The target was a CoA-binding protein from Nitrososphaerota.

Target sequence (possibly one domain of the protein): MNYFNIFSRSKNIAVIGLSKNRTKDSYRISQYMESSGYEITPINPTADFIMNKKAFSSLLDLPKNIVKNLDIVNIFRKSEHVLPIIKECIEIKKKYDNLNTIWMQIGIQNNNANTLVSETSLNLVMNKCIMIEHKKYLDSIN

Starting nanobody, numbered sequentially along the chain: QVQLVESGGGLVQVGGSLRLSCVVSGSIFERALVGWYRQAPGKRREMVADINGDGREFYAGSVKGRFTISRDNAKKTSYLQMNNVKPEDTGVYYCRLRLAGVYWGQGTQVTVSS

In silico complex, binder last:
Amino acid sequence: MNYFNIFSRSKNIAVIGLSKNRTKDSYRISQYMESSGYEITPINPTADFIMNKKAFSSLLDLPKNIVKNLDIVNIFRKSEHVLPIIKECIEIKKKYDNLNTIWMQIGIQNNNANTLVSETSLNLVMNKCIMIEHKKYLDSIN
Amino acid sequence: QVQLVESGGGLVQVGGSLRLSCVVSGSIFERALVGWYRQAPGKRREMVADINGDGREFYAGSVKGRFTISRDNAKKTSYLQMNNVKPEDTGVYYCRLRLAGVYWGQGTQVTVSS
């Protein structure tokens, strides 16, 4: 519904669980977002490079020039594994203040994540595909 | 249709200044992310600076403190002020706009000479 400001204002997306396998949804969706003009940073401890970009083991391993400009954390991890990631996002938000959105993909939701972010200004999106919602946003500005 | 026209490129001495302009037509400019990318011969095109619709500025580390990006929404124009230029700033500078799609200008050559 109201993702217009997220898409229009954001540039930098860190993708948690971005697979090196080109057939996986996390890869295809991240490739779509890159072709749409966003800068993708892969977070995957099992690979050095994904989409011809340096991959990092965690959000906390990101260099300062990347993490201070981060707008969105897009999560492709199972619902029961998201809370540590949410806590990392909160620490990044406290330190750099630029991060505005945590985006959990389709099939991923966790009510405890709502509780964790409730004392912050972070937007939490659950159980939505960032690519599908971005396409809706493009339709709304035409 | 969206069109981007760069101007202001040319020859500049080391330590000198140059101002690039990019005029955008056919878009909702004020909502777009607009910026400047550059490409030296034999290298990949790299981001130099971006400015979003809220006026938030993003810079490559190699130019921070020396270059300033700005926008004038009334004129649908983005500016890149290049100060204290160095030989490594030589390259073709492209205006880039992101809104419904990603759009590029044709580029303008900047050559830094001693």

All structures and effects on binding described here were computed predictions, and none was measured.

## Round 1: L33I

Should L33I be adopted, the model predicted, the target would be held more weakly. L33, in the binder's CDR1, had rested against target K11, and with isoleucine there the complex could not be placed reliably. Isoleucine branches closer to the backbone than leucine, which may have spoiled the fit against the lysine. The starting design remained the parent sequence.

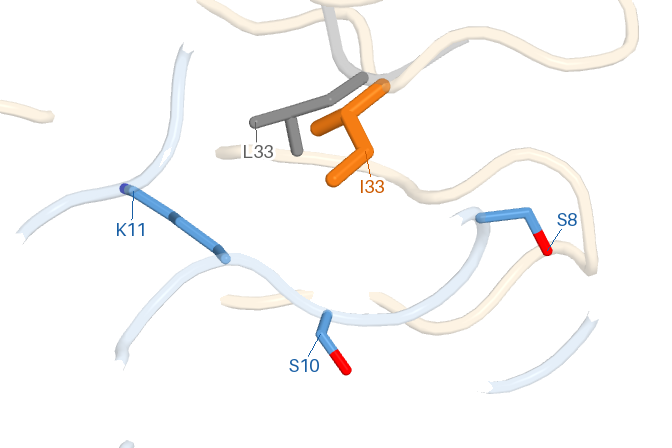
L33I beside target S8, S10 and K11, with the old side chain in gray, the new one in orange and target residues in blue. Throughout, dashed lines are the polar contacts of just the one model drawn; the text goes by what most predictions agree on, which may be fewer bonds.

## Round 2: D50S

The complex with the binder bearing D50S was predicted to be looser than with the parent sequence. D50 in CDR2 had lain against target K11 and formed a salt bridge with it, whereas the variant had no dependable binding position. Serine is short and neutral, so it probably left the lysine's charge without a partner. The edit was dropped.

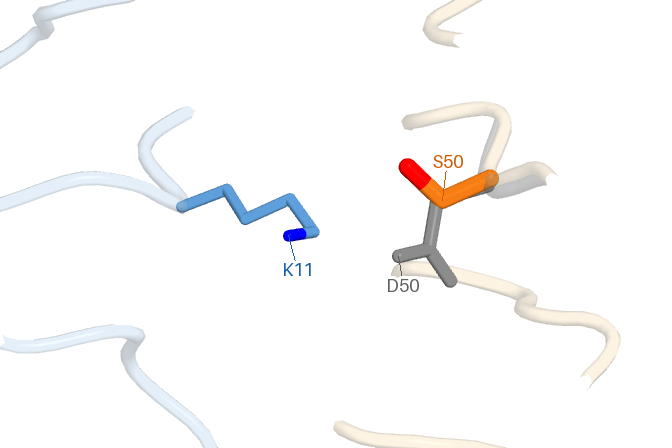
D50S near target K11, with the variant overlaid on the parent's pose.

## Round 3: D54K

With D54K, predicted affinity for the target worsened. D54, also in CDR2, had made a salt bridge with target R9. Lysine put a positive charge where it would face that arginine, and repulsion may explain why the model found no convincing arrangement. The parent sequence was kept.

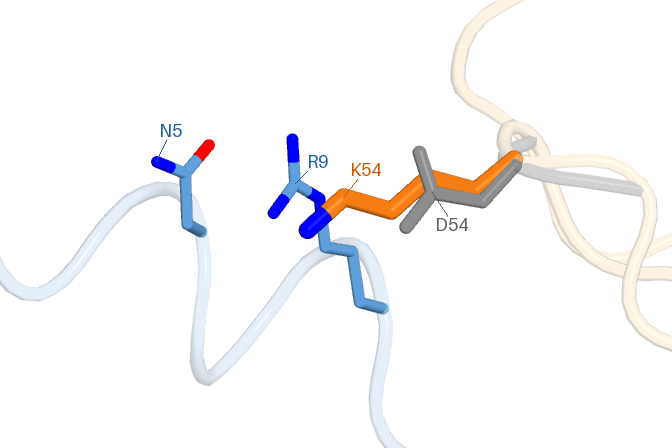
D54K near target N5 and R9, with the variant overlaid on the parent's pose.

## Round 4: A100Q

In this model, A100Q appeared to leave the binder better at binding the target. A100 in CDR3 had only grazed target L138, I141 and N142. The longer glutamine formed a hydrogen bond with N142, a natural pairing of amide side chains, and binder R96 gained packing against target G37. The extra reach probably helped, and A100Q entered the parent sequence.

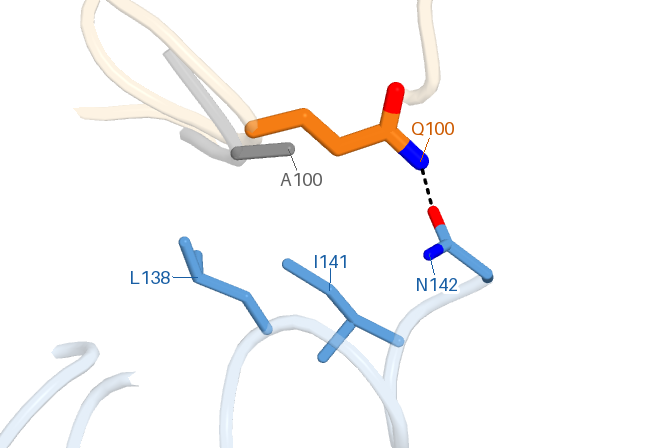
A100Q with target L138, I141 and N142.

## Round 5: F58H+R98Q

The F58H+R98Q variant showed greatly reduced predicted binding. F58 in CDR2 had lain against target K11. R98 in CDR3 had hydrogen-bonded to the backbone of target F7 and S10 while resting on S36, G37 and Y38. The variant, with a smaller, more polar ring and a shorter, neutral side chain at these positions, could not be placed reliably. This round could not separate the edits, and neither was kept.

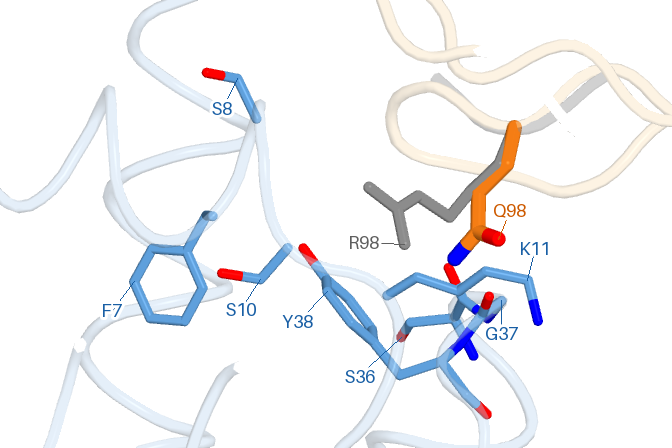
R98Q near target F7, S8, S10, K11 and S36 to Y38, overlaid on the parent's pose.

## Round 6: R56N

Were R56N adopted, the target would be expected to be held far more weakly. In the parent sequence, R56 in CDR2 formed a salt bridge with target D71 and a hydrogen bond with target N98. Asparagine has neither the charge nor the reach of arginine, which plausibly explained the lack of a well-defined complex. R56 stayed.

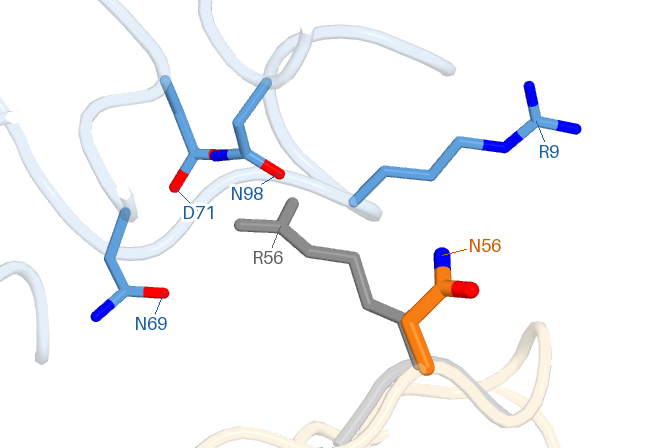
R56N near target R9, N69, D71 and N98, overlaid on the parent's pose.

## Round 7: V102P

The modelled complex bearing V102P was likely much looser than that of the parent sequence. V102 in CDR3 had leaned on target S36, and the variant gave no trustworthy binding position. Proline restricts the backbone and removes its amide hydrogen, so it may have distorted the loop that also carried R96 and R98. The edit was discarded.

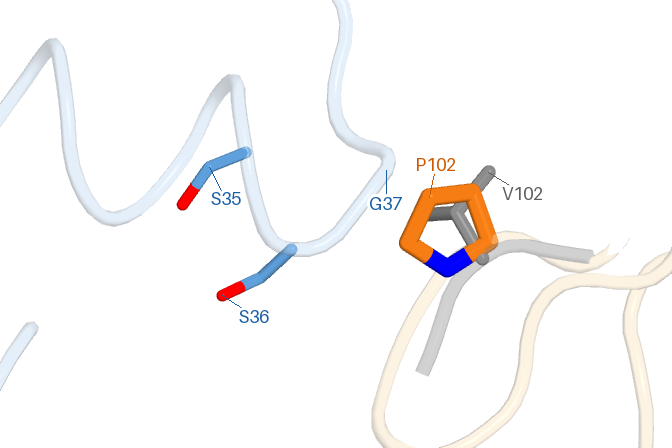
V102P near target S35, S36 and G37, overlaid on the parent's pose.

## Round 8: R96Y+L99F

With R96Y+L99F, computed affinity fell sharply. Both positions lay in CDR3, where R96 had hydrogen-bonded to the backbone of target G37 and L99 had touched target I141. The model could not settle on a complex for the variant. Loss of the arginine's bond or crowding by either new ring could have been responsible, and neither edit was carried forward.

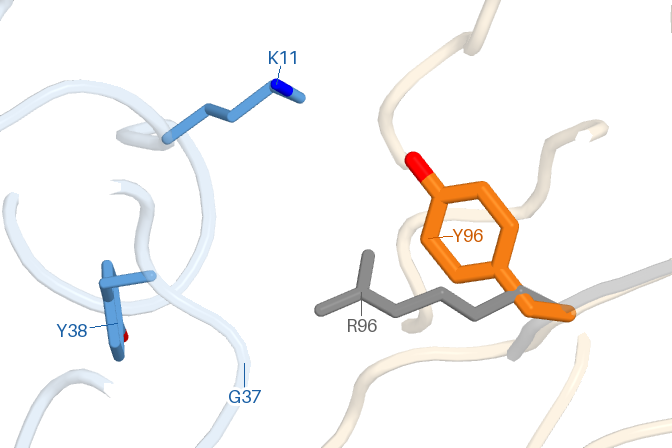
R96Y near target K11, G37 and Y38, overlaid on the parent's pose.

## Round 9: R98Q

On its own, R98Q appeared in the model to leave the binder far worse at binding the target. Again no reliable complex emerged, so this edit was enough to account for round 5, leaving the effect of F58H unknown. Arginine's long side chain ends in a group that can donate hydrogen bonds in several directions. Glutamine probably could not serve the backbone of target F7 and S10 in the same way. R98 was retained.

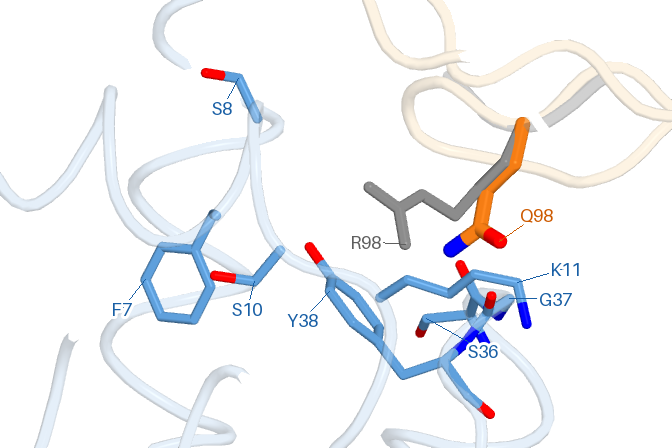
R98Q alone near target F7, S8, S10, K11 and S36 to Y38, overlaid on the parent's pose.

## Round 10: D50P+N52T

The D50P+N52T variant showed much weaker predicted binding. In CDR2, D50 had paired with target K11 and N52 had hydrogen-bonded to the backbone of target R9, but the variant's position on the target was uncertain. Proline removed the same charge as serine had in round 2 and may also have strained the backbone. The share due to N52T was unknown, and both edits were dropped.

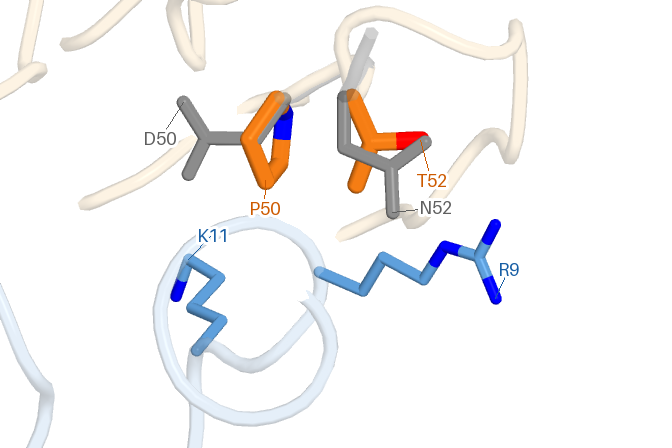
D50P+N52T near target R9 and K11, overlaid on the parent's pose.

## Round 11: R31Y+D54N

Should R31Y+D54N be adopted, the target was predicted to be held more tightly. In CDR1, Y31 lay against target F4 as the arginine had, now offering an aromatic partner to an aromatic ring. N54 stayed against target R9 but gave up the salt bridge. Elsewhere, binder R56 gained packing against target N98, while R96 lost its packing against target G37 and V102 its contact with target S36.

Neither edit could be credited alone. The salt bridge was apparently dispensable in this setting, which suggested that the trouble with D54K had been the lysine itself. Both edits joined the parent sequence.

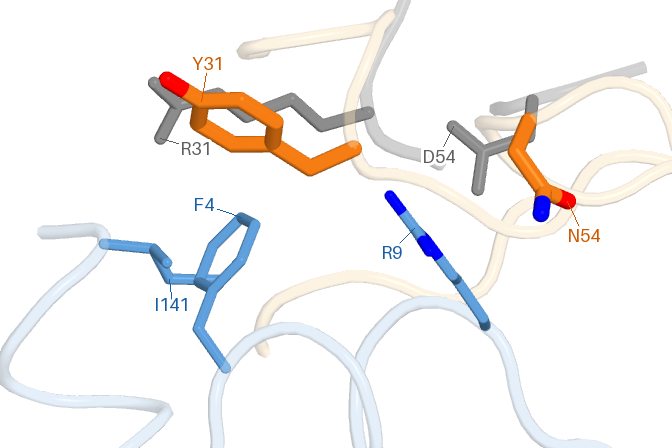
R31Y+D54N with target F4, R9 and I141.

## Round 12: L99T

The complex formed with the L99T binder was predicted to be tighter than with the parent sequence. L99 in CDR3 had rested on target I141, whereas the smaller threonine only brushed L138 and I141. Binder Y31 now reached I141, and V102 regained its contact with target S36. Trimming position 99 may therefore have made room for the tyrosine and let the loop settle. L99T was carried forward.

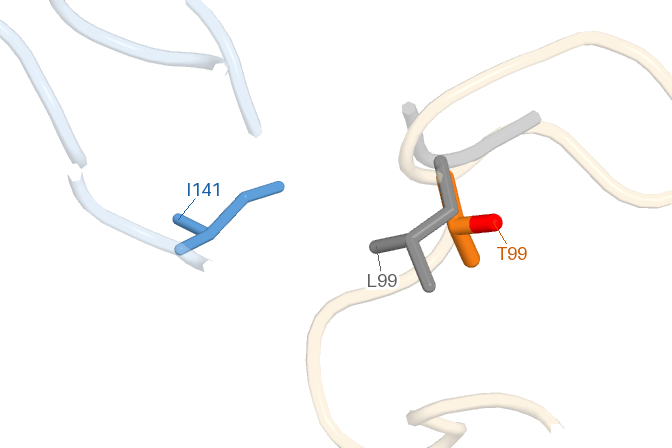
L99T beside target I141.

## Round 13: L33I

With L33I applied to the updated parent sequence, predicted affinity worsened greatly. This time the complex remained well defined, and I33 touched target K11 as leucine had, but binder Y31 lost its contact with target I141. The changed branching may have shifted CDR1, although the contacts did not fully explain so large a drop. Leucine was kept.

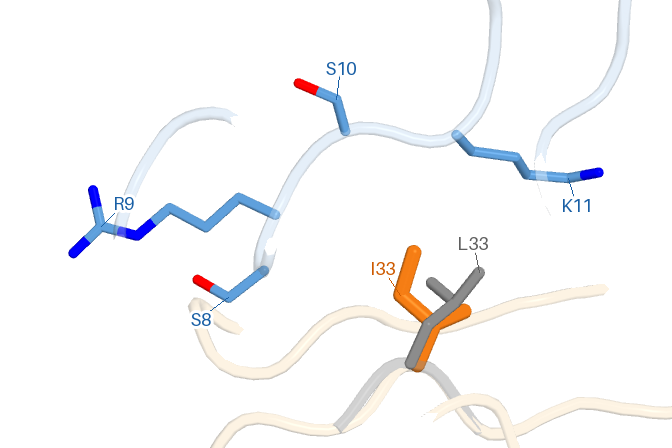
L33I with target S8, R9, S10 and K11.

## Round 14: R56N+R96Y

In this model, R56N+R96Y seemed to make the binder much worse at binding the target. R56 in CDR2 had been bonded to target D71 and the backbone of N69, and lay along N98. R96 in CDR3 had been bonded to the backbone of target G37. No credible arrangement was found without these arginines. R56N had already been very costly alone, so the result said little about R96Y. Neither edit was kept.

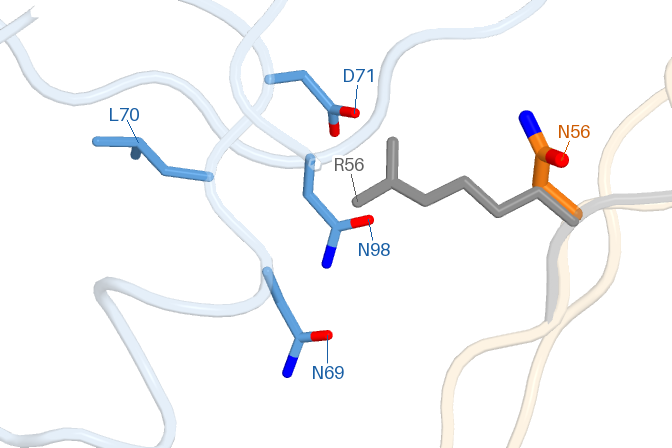
R56N near target N69, L70, D71 and N98, overlaid on the parent's pose.

## Round 15: L33I+R98H

The L33I+R98H variant showed far lower predicted binding and could not be placed with confidence. In the parent sequence, L33 lay against target K11, and R98 hydrogen-bonded to the backbone of target F7, S8, S10 and G37. Histidine, short and mostly neutral, seemed unlikely to span those groups. L33I had been harmful by itself, however, so the cost of R98H remained unresolved. Both were discarded.

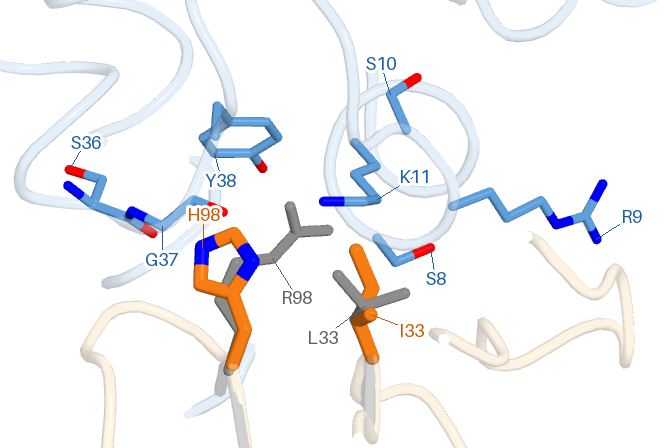
L33I+R98H near target S8 to K11 and S36 to Y38, overlaid on the parent's pose.

## Round 16: Y103M

Were Y103M adopted, the model predicted a far weaker hold on the target. Neither tyrosine nor methionine at this CDR3 position made a lasting target contact, but neighboring V102 lost its contact with target S36. The contacts explained little here, though the tyrosine may have supported the loop from within the binder. The parent sequence was unchanged.

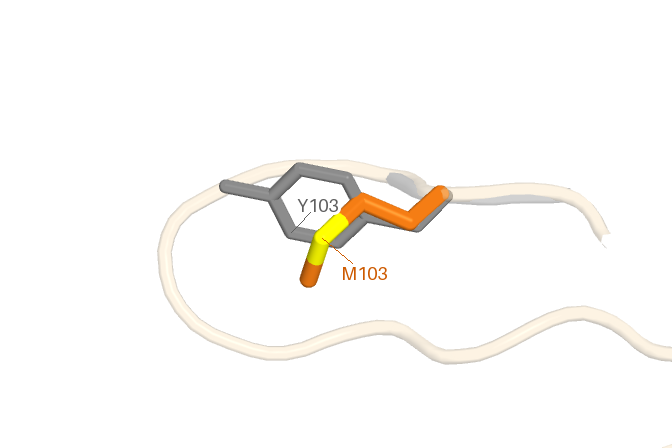
Y103M, with no target residue close enough to be drawn.

## Final design

The best design was that of round 12, carrying R31Y+D54N+L99T+A100Q. It was predicted to bind far better than the starting nanobody, with a confidently modelled interface.

Final sequence: QVQLVESGGGLVQVGGSLRLSCVVSGSIFEYALVGWYRQAPGKRREMVADINGNGREFYAGSVKGRFTISRDNAKKTSYLQMNNVKPEDTGVYYCRLRTQGVYWGQGTQVTVSS

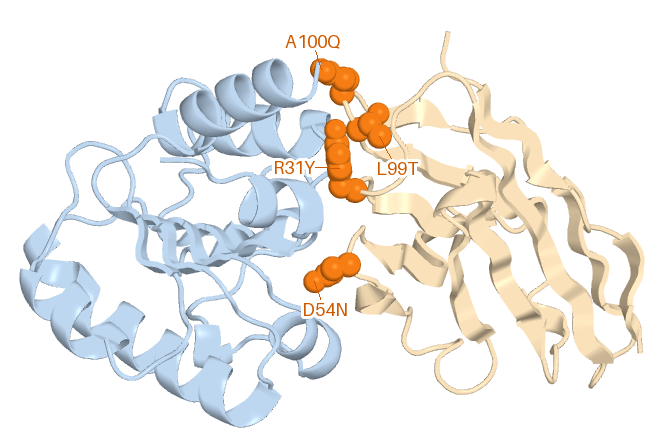
The whole final complex, with the target in pale blue, the binder in pale orange and side chains differing from the start as orange spheres.

## What the target wanted

The predictions favored long, positively charged hydrogen-bond donors at binder positions 98 and 56. R98 engaged the backbone of target F7, S8, S10 and G37, and R56 paired with target D71. A shorter, neutral replacement at either was very costly. R96 also bonded to the target backbone, but was never changed alone.

Around target K11, the predictions favored an acid at binder position 50 and leucine at 33, with M47 and F58 completing the surroundings. Beside target R9, binder N52 bonded to the backbone, and position 54 accepted an acid or a neutral amide.

Near target F4 and I141, the favored combination was an aromatic ring at binder position 31, introduced only together with D54N, and a small side chain at 99. Glutamine at 100 supplied the reach to target N142.

The predictions argued against lysine facing target R9, isoleucine at binder position 33, loss of the acid at 50 and proline at 102. They also favored keeping binder Y103, even though it made no steady contact with the target.